Student: I'd like to work through a nanobody design against SKA complex subunit 1, using the Amniota sequence. Here are the two chains we begin with.
Target, SKA complex subunit 1: MRGRLTLAQINTTLQALHAAAASKYKILHQNPKSMPTAVCSLYHRFQEEETKETKGEIFVVEADLKEFTQLKMDKRFHTILNVLRHCQRVREVRGGRLVRYVLC
Starting nanobody: QVQLAETGGGLVQPGGARTLSCAASESIFSYGVIGWYRQAPGKPRELVAEINSNGRANYGDSLKGRFTISRDNAANTVNLQMNNLAPEDTALYYCNAWAMGRRRIEDYWGQGTQVTVSS

Structure prediction before any mutation:
Amino acid sequence: MRGRLTLAQINTTLQALHAAAASKYKILHQNPKSMPTAVCSLYHRFQEEETKETKGEIFVVEADLKEFTQLKMDKRFHTILNVLRHCQRVREVRGGRLVRYVLC
Amino acid sequence: QVQLAETGGGLVQPGGARTLSCAASESIFSYGVIGWYRQAPGKPRELVAEINSNGRANYGDSLKGRFTISRDNAANTVNLQMNNLAPEDTALYYCNAWAMGRRRIEDYWGQGTQVTVSS
Repeated sequence: MRGRLTLAQINTTLQALHAAAASKYKILHQNPKSMPTAVCSLYHRFQEEETKETKGEIFVVEADLKEFTQLKMDKRFHTILNVLRHCQRVREVRGGRLVRYVLC
Repeated sequence: QVQLAETGGGLVQPGGARTLSCAASESIFSYGVIGWYRQAPGKPRELVAEINSNGRANYGDSLKGRFTISRDNAANTVNLQMNNLAPEDTALYYCNAWAMGRRRIEDYWGQGTQVTVSS
């Protein structure tokens, strides 16, 4: 029987969220004129994803997890996100076709 | 030390090699983007190399190919291997980390370790 979520699995997902945020906001802190083209594309995407509801917050989207971590975006990942939302460690902000995971 | 501690600096001959180590607290090491910056006298501080918790590395433009950054998960250190050192590599080398704090990304700096390449 496949077991329930472990603390280690939850911590791995939380670690990935924090790591993706650190990488994203490090890029946003830099001067886009000094970036390679691929990084500059990320910079502009990050700026375009900002909304009034996320201004001043630290957030990531699924694409950031794919870019900066080895985390798989499977059923377990989404189950863990529900746990993190229930525990108020993550808040979801939806707009357009995008879900933003605000770190709390 | 506080959050980040550098070791491995010192005097080295031109053409030589040296490895710098940055010991980080478990939380910084687990989540942060950790790297090395350097500052020579009268020059601005510049990125040498950085590495995220997934092992993705980024290098400064002028240092490509001579320096290698890596993670040692057993020791919670980020190491900078510097090869073929030249007098222009003489600088104070700083460990730096960007990590998620309580509600914001926080920027941590070590005290620095001097590398001097003798002429």
What is this target, and where does the nanobody sit on it?

Tutor: SKA1 belongs to a complex that helps chromosomes stay attached to spindle microtubules during cell division, and the stretch shown may be just one domain of it. The modelled site is mostly helical. One helical face offers Gln15, His18, Ala22, Ser23, Lys26 and His29, with Tyr25 among them. Beside it lie Glu67, Phe68 and Thr69, and the strand residues Ile58 and Leu103 add a greasy patch. So the target presents a positive charge at Lys26, a negative one at Glu67, and hydrophobic surface between polar groups.

Student: And how does the starting nanobody use that?

Tutor: Binder residues are counted straight along the chain, not in an antibody scheme. In CDR1, the binder's Tyr31 lies against the target's Gln15 and His18, while Val33 covers Ala22 and Ser23. In CDR2, Glu50 forms a salt bridge with Lys26, Arg56 forms one with Glu67, and Asn52 hydrogen-bonds to Ser23 and to the backbone of Phe68. In CDR3, Trp98 covers Tyr25, Lys26 and His29, and Met100 reaches His18, Ile58 and Leu103. Keep in mind that the structures and the binding changes alike are a computer model's predictions; none of them was measured.

Student: Let me start with S53W in CDR2. Ser53 hardly meets the target, so what does a large aromatic do there?

Tutor: S53W is predicted to be damaging, so the starting design remains the current lead. Trp53 does gain contact with the target's Ala19 and Thr69, but the binder's neighboring Asn54 loses its own contact with Thr69. A plausible reading is that so bulky a side chain crowds this spot.

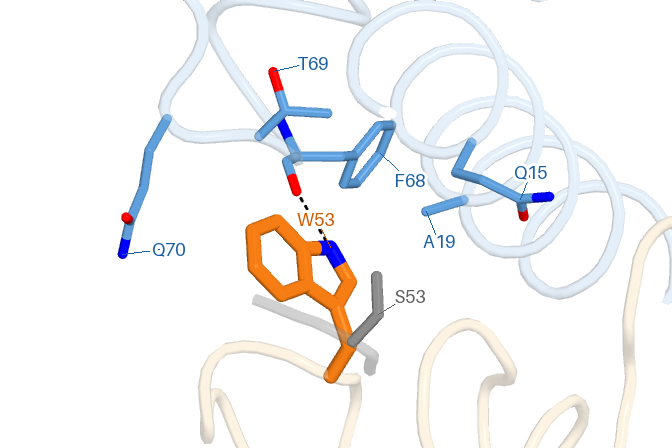
Close-up of S53W, with the old side chain in gray, the new one in orange and the target's Gln15, Ala19, Phe68, Thr69 and Gln70 in blue. Dashes in these pictures mark polar contacts in a single prediction; the discussion ignores those that don't recur across predictions.

Student: Next is Y31I in CDR1, an aromatic ring exchanged for a smaller, branched aliphatic chain.

Tutor: This variant comes out ahead in the prediction and becomes the current lead. Ile31 keeps the contacts with the target's Gln15 and His18 and adds Ala19. Elsewhere, the binder's Arg103 now meets Cys104, while Asn52 gives up its hydrogen bond to the backbone of Phe68. Perhaps a compact hydrophobic group simply suits the small Ala19 better than a large ring.

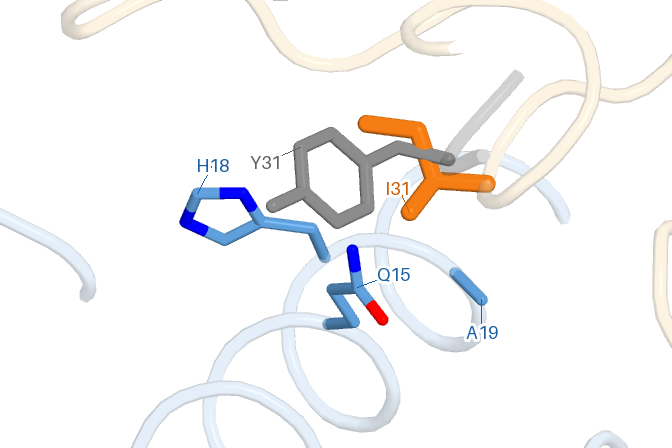
Close-up of Y31I, with the target's Gln15, His18 and Ala19.

Student: Now a pair in CDR2: N52T/N58Y. Asn52 hydrogen-bonds to the target's Ser23, whereas Asn58 has no steady partner.

Tutor: The calculation disfavors the pair, and the current lead stays. Thr52 loses the hydrogen bond to Ser23 and has only marginal contact left. Tyr58 finds the target's Val39, and the binder's Asn54 and Asn96 pick up hydrogen bonds to the Phe68 backbone and to Lys26, but Asn54 lets go of Gln70 and Ile105 of Ala21. The lost Ser23 bond may contribute, though the two mutations can't be separated here.

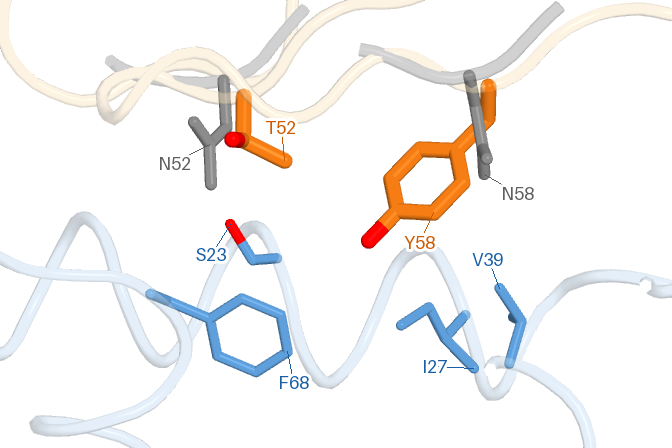
Close-up of N52T/N58Y, with the target's Ser23, Ile27, Val39 and Phe68.

Student: What about N58D/N96S? Asn58 is idle, and Asn96 in CDR3 only grazes the target's Lys26.

Tutor: It falls far behind in the prediction, so nothing is carried forward. Neither Asp58 nor Ser96 has a steady target contact, and the binder's Arg103 and Ile105 lose Cys104 and Ala21. Those losses look too modest to explain so large a drop, and the pair doesn't show which mutation matters.

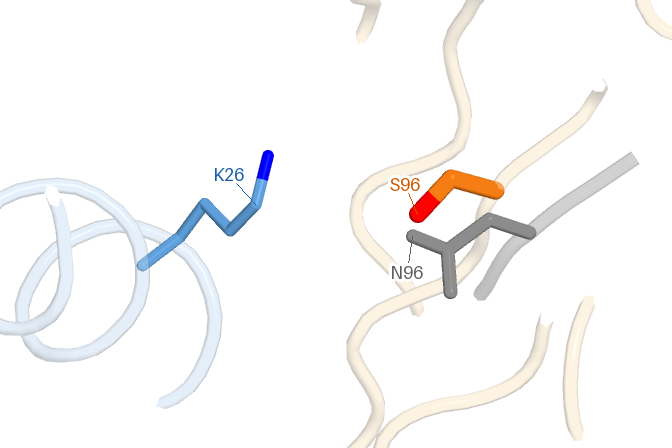
Close-up of N96S, from the N58D/N96S variant, with the target's Lys26.

Student: Then V33P/N54H, one mutation in CDR1 and one in CDR2. Asn54 currently touches the target's Phe68, Thr69 and Gln70.

Tutor: That pair is predicted to be tolerated, with no real change either way, and the current lead is kept. Pro33 holds Ala22 and Ser23 and adds Lys26. His54 keeps all three neighbors and hydrogen-bonds to the backbone of Phe68 and Thr69, though the bond to Gln70 goes. Meanwhile the binder's Ile31 loses its contacts with Gln15, His18 and Ala19. Gains and losses may roughly cancel.

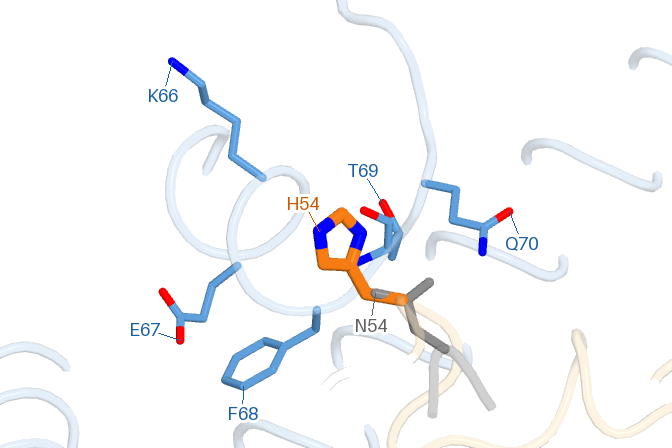
Close-up of N54H, from the V33P/N54H variant, with the target's Lys66, Glu67, Phe68, Thr69 and Gln70.

Student: M100Y puts an aromatic ring with a hydroxyl where a flexible hydrophobic chain sits in CDR3. Does the greasy patch accept it?

Tutor: Yes, M100Y is favored by the calculation, and the current lead now carries Tyr100. The contacts are the same three as before: the target's His18, Ile58 and Leu103. The contact list therefore doesn't explain the gain, although a broad aromatic face may cover those residues more fully.

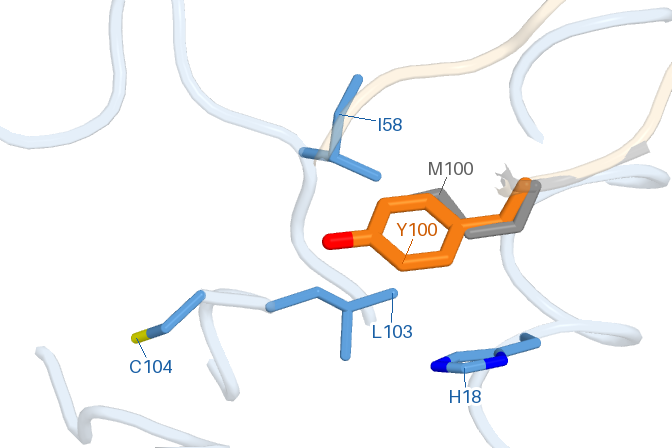
Close-up of M100Y, with the target's His18, Ile58, Leu103 and Cys104.

Student: Suppose that same position becomes a small polar residue: Y100N.

Tutor: Y100N is predicted to be strongly damaging, and Tyr100 stays. The model can't place this variant with any confidence, so there are no new contacts to interpret. What is given up is the ring against His18, Ile58 and Leu103; a short amide is probably a poor replacement beside two aliphatic residues.

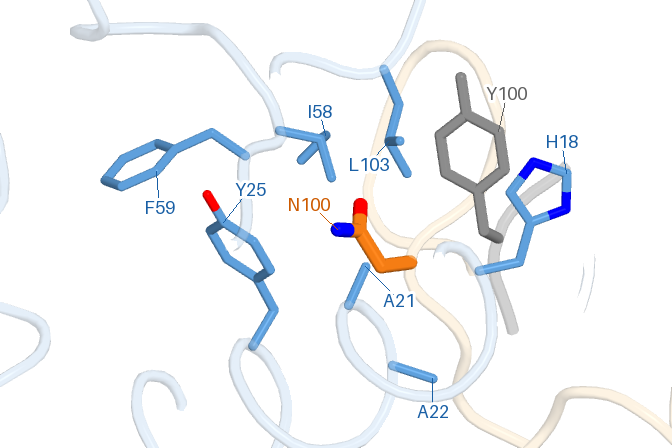
Close-up of Y100N laid onto the earlier design's pose, with the target's His18, Ala21, Ala22, Tyr25, Ile58, Phe59 and Leu103.

Student: Let me move to CDR2 and try R56E. Arg56 pairs with the target's Glu67 and also rests on Phe68.

Tutor: The calculation disfavors this heavily, and the current lead is unchanged. Again the model offers no trustworthy placement. The likely reason is charge: the mutation replaces a salt bridge with two negative groups that would repel each other.

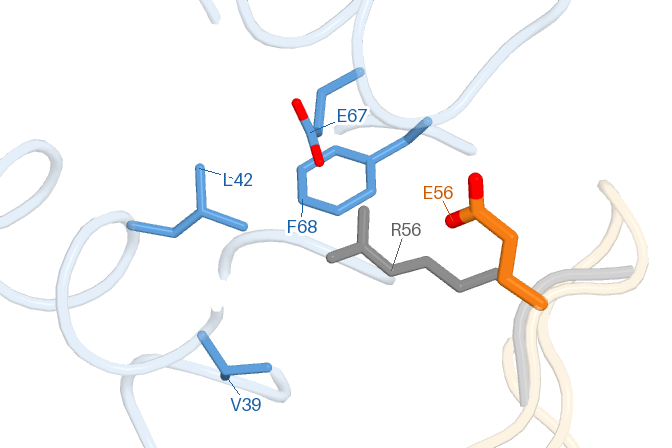
Close-up of R56E laid onto the earlier design's pose, with the target's Val39, Leu42, Glu67 and Phe68.

Student: And N54S/R56E, which also shortens the neighboring Asn54?

Tutor: This one, too, lands far behind in the prediction, and the current lead holds. The pose is too uncertain to read. Glu56 would face the target's Glu67 as before, which may be enough to account for the result, so the variant says little about Ser54 by itself.

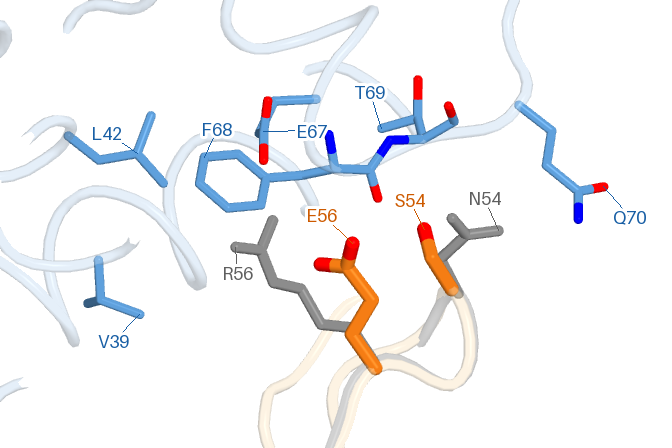
Close-up of N54S/R56E laid onto the earlier design's pose, with the target's Val39, Leu42, Glu67, Phe68, Thr69 and Gln70.

Student: I31L/Y100E next. Leucine is a near relative of isoleucine, while the second mutation puts a negative charge at position 100.

Tutor: Together they are predicted to be severely damaging, so neither is kept. No reliable contacts can be drawn for Leu31 or Glu100. A charged group near the target's Ile58 and Leu103 is a reasonable suspect, but nothing here isolates it from the change at position 31.

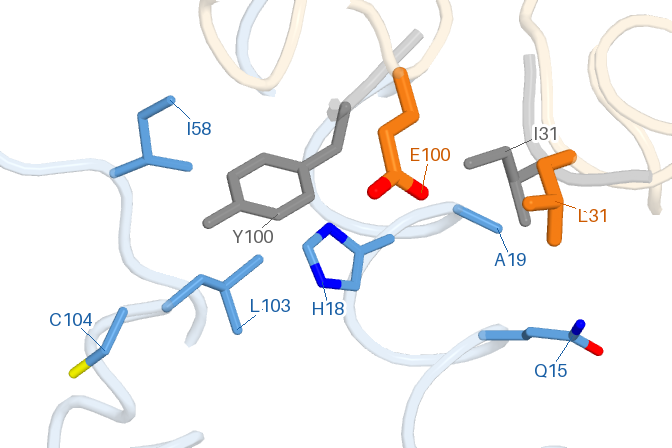
Close-up of I31L/Y100E, with the target's Gln15, His18, Ala19, Ile58, Leu103 and Cys104.

Student: Now S30R/S53V. Both serines only skim the target, at Gln15 and Ala19 respectively.

Tutor: The pair is predicted to be advantageous, and both mutations enter the current lead. Arg30 now lies along the target's Gln15, and Val53 sits against Ala19, though the binder's Ile31 loses its own contact with Ala19. Each new side chain turns a glancing touch into a steady one, which may explain the gain, but the credit can't be divided between them.

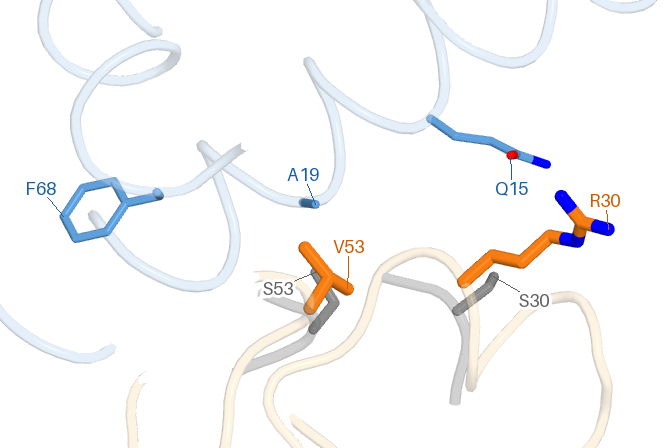
Close-up of S30R/S53V, with the target's Gln15, Ala19 and Phe68.

Student: Back to Arg56, this time with a neutral, hydrophobic replacement: R56V.

Tutor: R56V comes out far behind in the prediction, leaving the current lead as it was. Val56 has no steady target contact, so the salt bridge with Glu67 is gone. The binder's Ile31 regains Ala19 and Asn96 hydrogen-bonds to Lys26, yet Asn54 loses Phe68. Removing the positive charge is apparently costly even when no like charge takes its place.

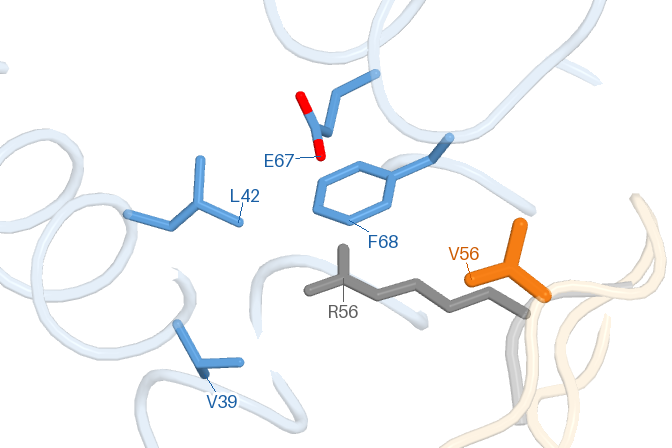
Close-up of R56V, with the target's Val39, Leu42, Glu67 and Phe68.

Student: What of R104F in CDR3? Arg104 only just reaches the target's Ile58.

Tutor: It is strongly disfavored by the calculation, and Arg104 is retained. Phe104 has no steady contact, while the binder's Ile31 picks up Ala19. So little contact is lost that the interface doesn't explain the size of the drop.

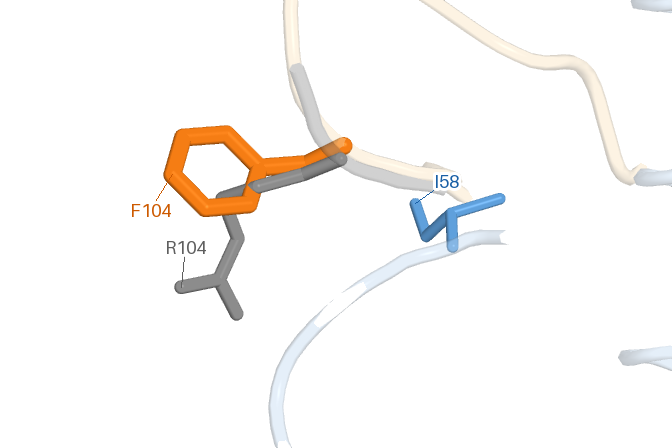
Close-up of R104F, with the target's Ile58.

Student: I31Q/N58F, then: a polar chain in CDR1 and an aromatic ring in CDR2.

Tutor: The prediction sees no meaningful difference, so the current lead stands. Gln31 keeps Gln15 and His18 and adds a hydrogen bond to His18, and Phe58 reaches the target's Val39. The binder's Val33 and Asn96 also gain contacts with Lys26, and the backbone of Asn54 hydrogen-bonds to Gln70. Why these additions bring no predicted benefit isn't clear from the contacts.

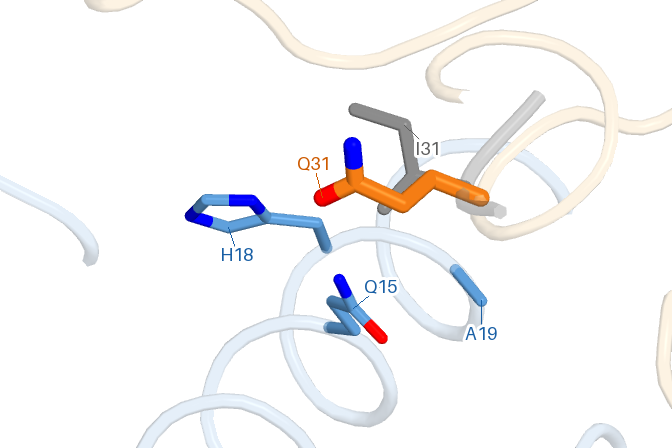
Close-up of I31Q, from the I31Q/N58F variant, with the target's Gln15, His18 and Ala19.

Student: And a rigid residue at that CDR1 position, I31P?

Tutor: I31P is predicted to be damaging, and Ile31 remains. Pro31 still meets the target's His18 but no longer Gln15. Its smaller side chain probably covers less of the helix.

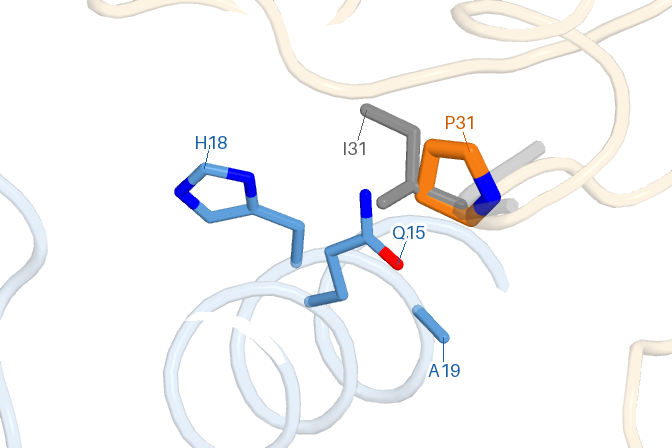
Close-up of I31P, with the target's Gln15, His18 and Ala19.

Student: What happens if I31Y brings back the original tyrosine, now that the residues around it have changed?

Tutor: The variant drops far behind in the prediction, so isoleucine is kept. Tyr31 touches the target's Gln15 but loses His18. As with the first exchange here, the larger ring seems to suit this surface less well than the compact aliphatic chain.

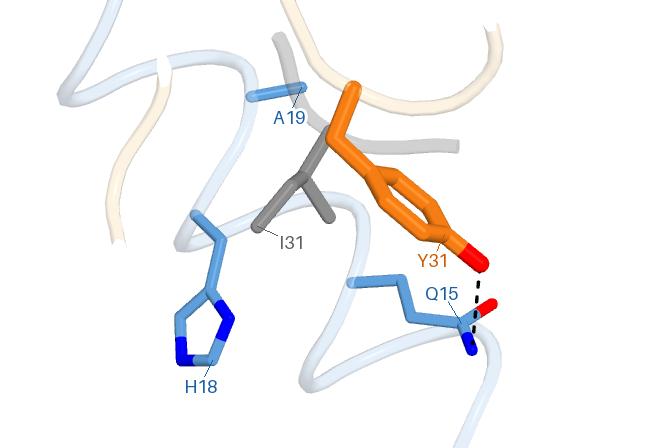
Close-up of I31Y, with the target's Gln15, His18 and Ala19.

Student: Next, N52I/A57T in CDR2. Asn52 would give up its hydrogen bond to the target's Ser23, and Ala57 has no steady contact.

Tutor: This pair is favored by the calculation and joins the current lead. Ile52 exchanges the Ser23 hydrogen bond for contact with the target's Phe68, a sensible hydrophobic match. Thr57 still touches nothing steadily. Around them, the binder's Ile31 regains Ala19, Val33 reaches Lys26, and Arg56 adds a hydrogen bond to the backbone of Glu67. Position 52 looks the likelier source of the gain, but the mutations weren't tried apart.

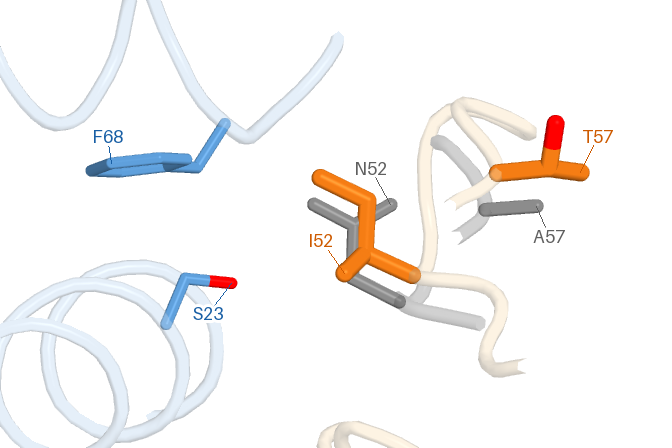
Close-up of N52I/A57T, with the target's Ser23 and Phe68.

Student: Then N54D/R104Q. Asn54 now hydrogen-bonds to the backbone of the target's Glu67 and Phe68.

Tutor: The pair comes out behind in the prediction, and the current lead is unchanged. Asp54 loses both of those hydrogen bonds and its contact with Phe68, keeping only Thr69 and Gln70. Gln104 still just grazes Ile58. A negative charge near the target's Glu67 may be unwelcome, though the change at position 104 could also contribute.

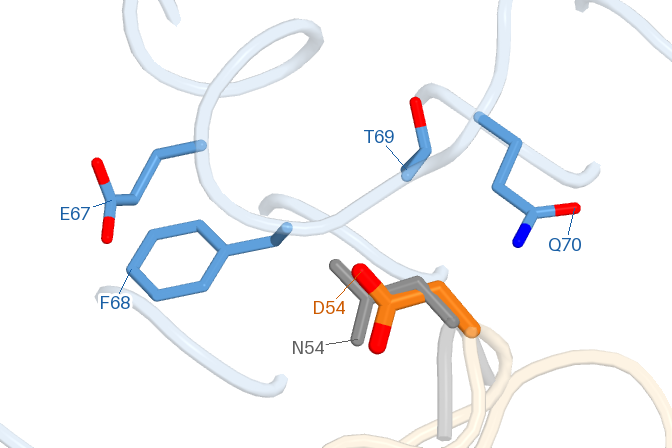
Close-up of N54D, from the N54D/R104Q variant, with the target's Glu67, Phe68, Thr69 and Gln70.

Student: So which design finishes as the overall best?

Tutor: The one with S30R/Y31I/N52I/S53V/A57T/M100Y relative to the start. It is predicted to bind far better than the starting nanobody, and its modelled interface is a confident one.
Final nanobody: QVQLAETGGGLVQPGGARTLSCAASESIFRIGVIGWYRQAPGKPRELVAEIIVNGRTNYGDSLKGRFTISRDNAANTVNLQMNNLAPEDTALYYCNAWAYGRRRIEDYWGQGTQVTVSS

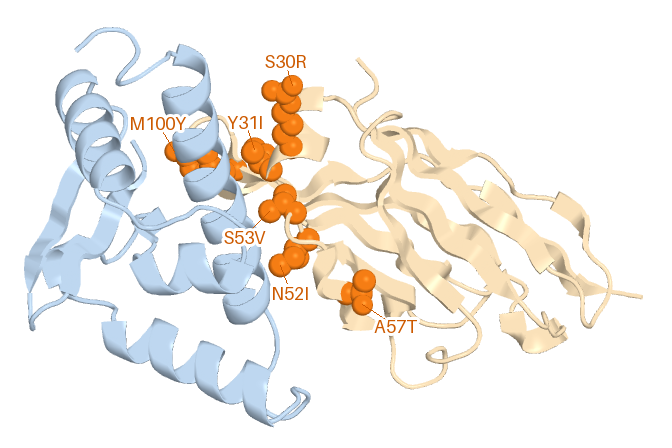
The whole final complex, with the target in pale blue, the binder in pale orange and the side chains that differ from the start as orange spheres.

Student: What, then, does this target want from a binder?

Tutor: The predictions favor matching its charges first. Position 56 wants a positive side chain for the target's Glu67, since both glutamate and valine there are heavily disfavored. Glu50 makes the opposite pairing with Lys26 throughout, though it was never varied.

Position 100 wants a broad hydrophobic or aromatic group over His18, Ile58 and Leu103. Tyrosine is favored over methionine, asparagine is strongly disfavored, and glutamate fails in a pair. At position 31, facing Gln15, His18 and Ala19, isoleucine is preferred to tyrosine or proline; glutamine is tolerated alongside N58F.

In CDR2, a modest hydrophobic residue seems to suit position 52, near Phe68, and position 53, near Ala19, though both gains came in pairs; tryptophan at 53 is disfavored. Position 54 appears to want a neutral polar side chain that can reach the loop around Phe68 and Thr69. Asparagine does this, and histidine is tolerated in a pair.

The things to avoid are negative charge near Glu67, small polar groups on the greasy patch, and excess bulk beside Ala19. It also seems wise to leave Arg104 alone: replacing it with phenylalanine is strongly disfavored, even though the contacts don't show why.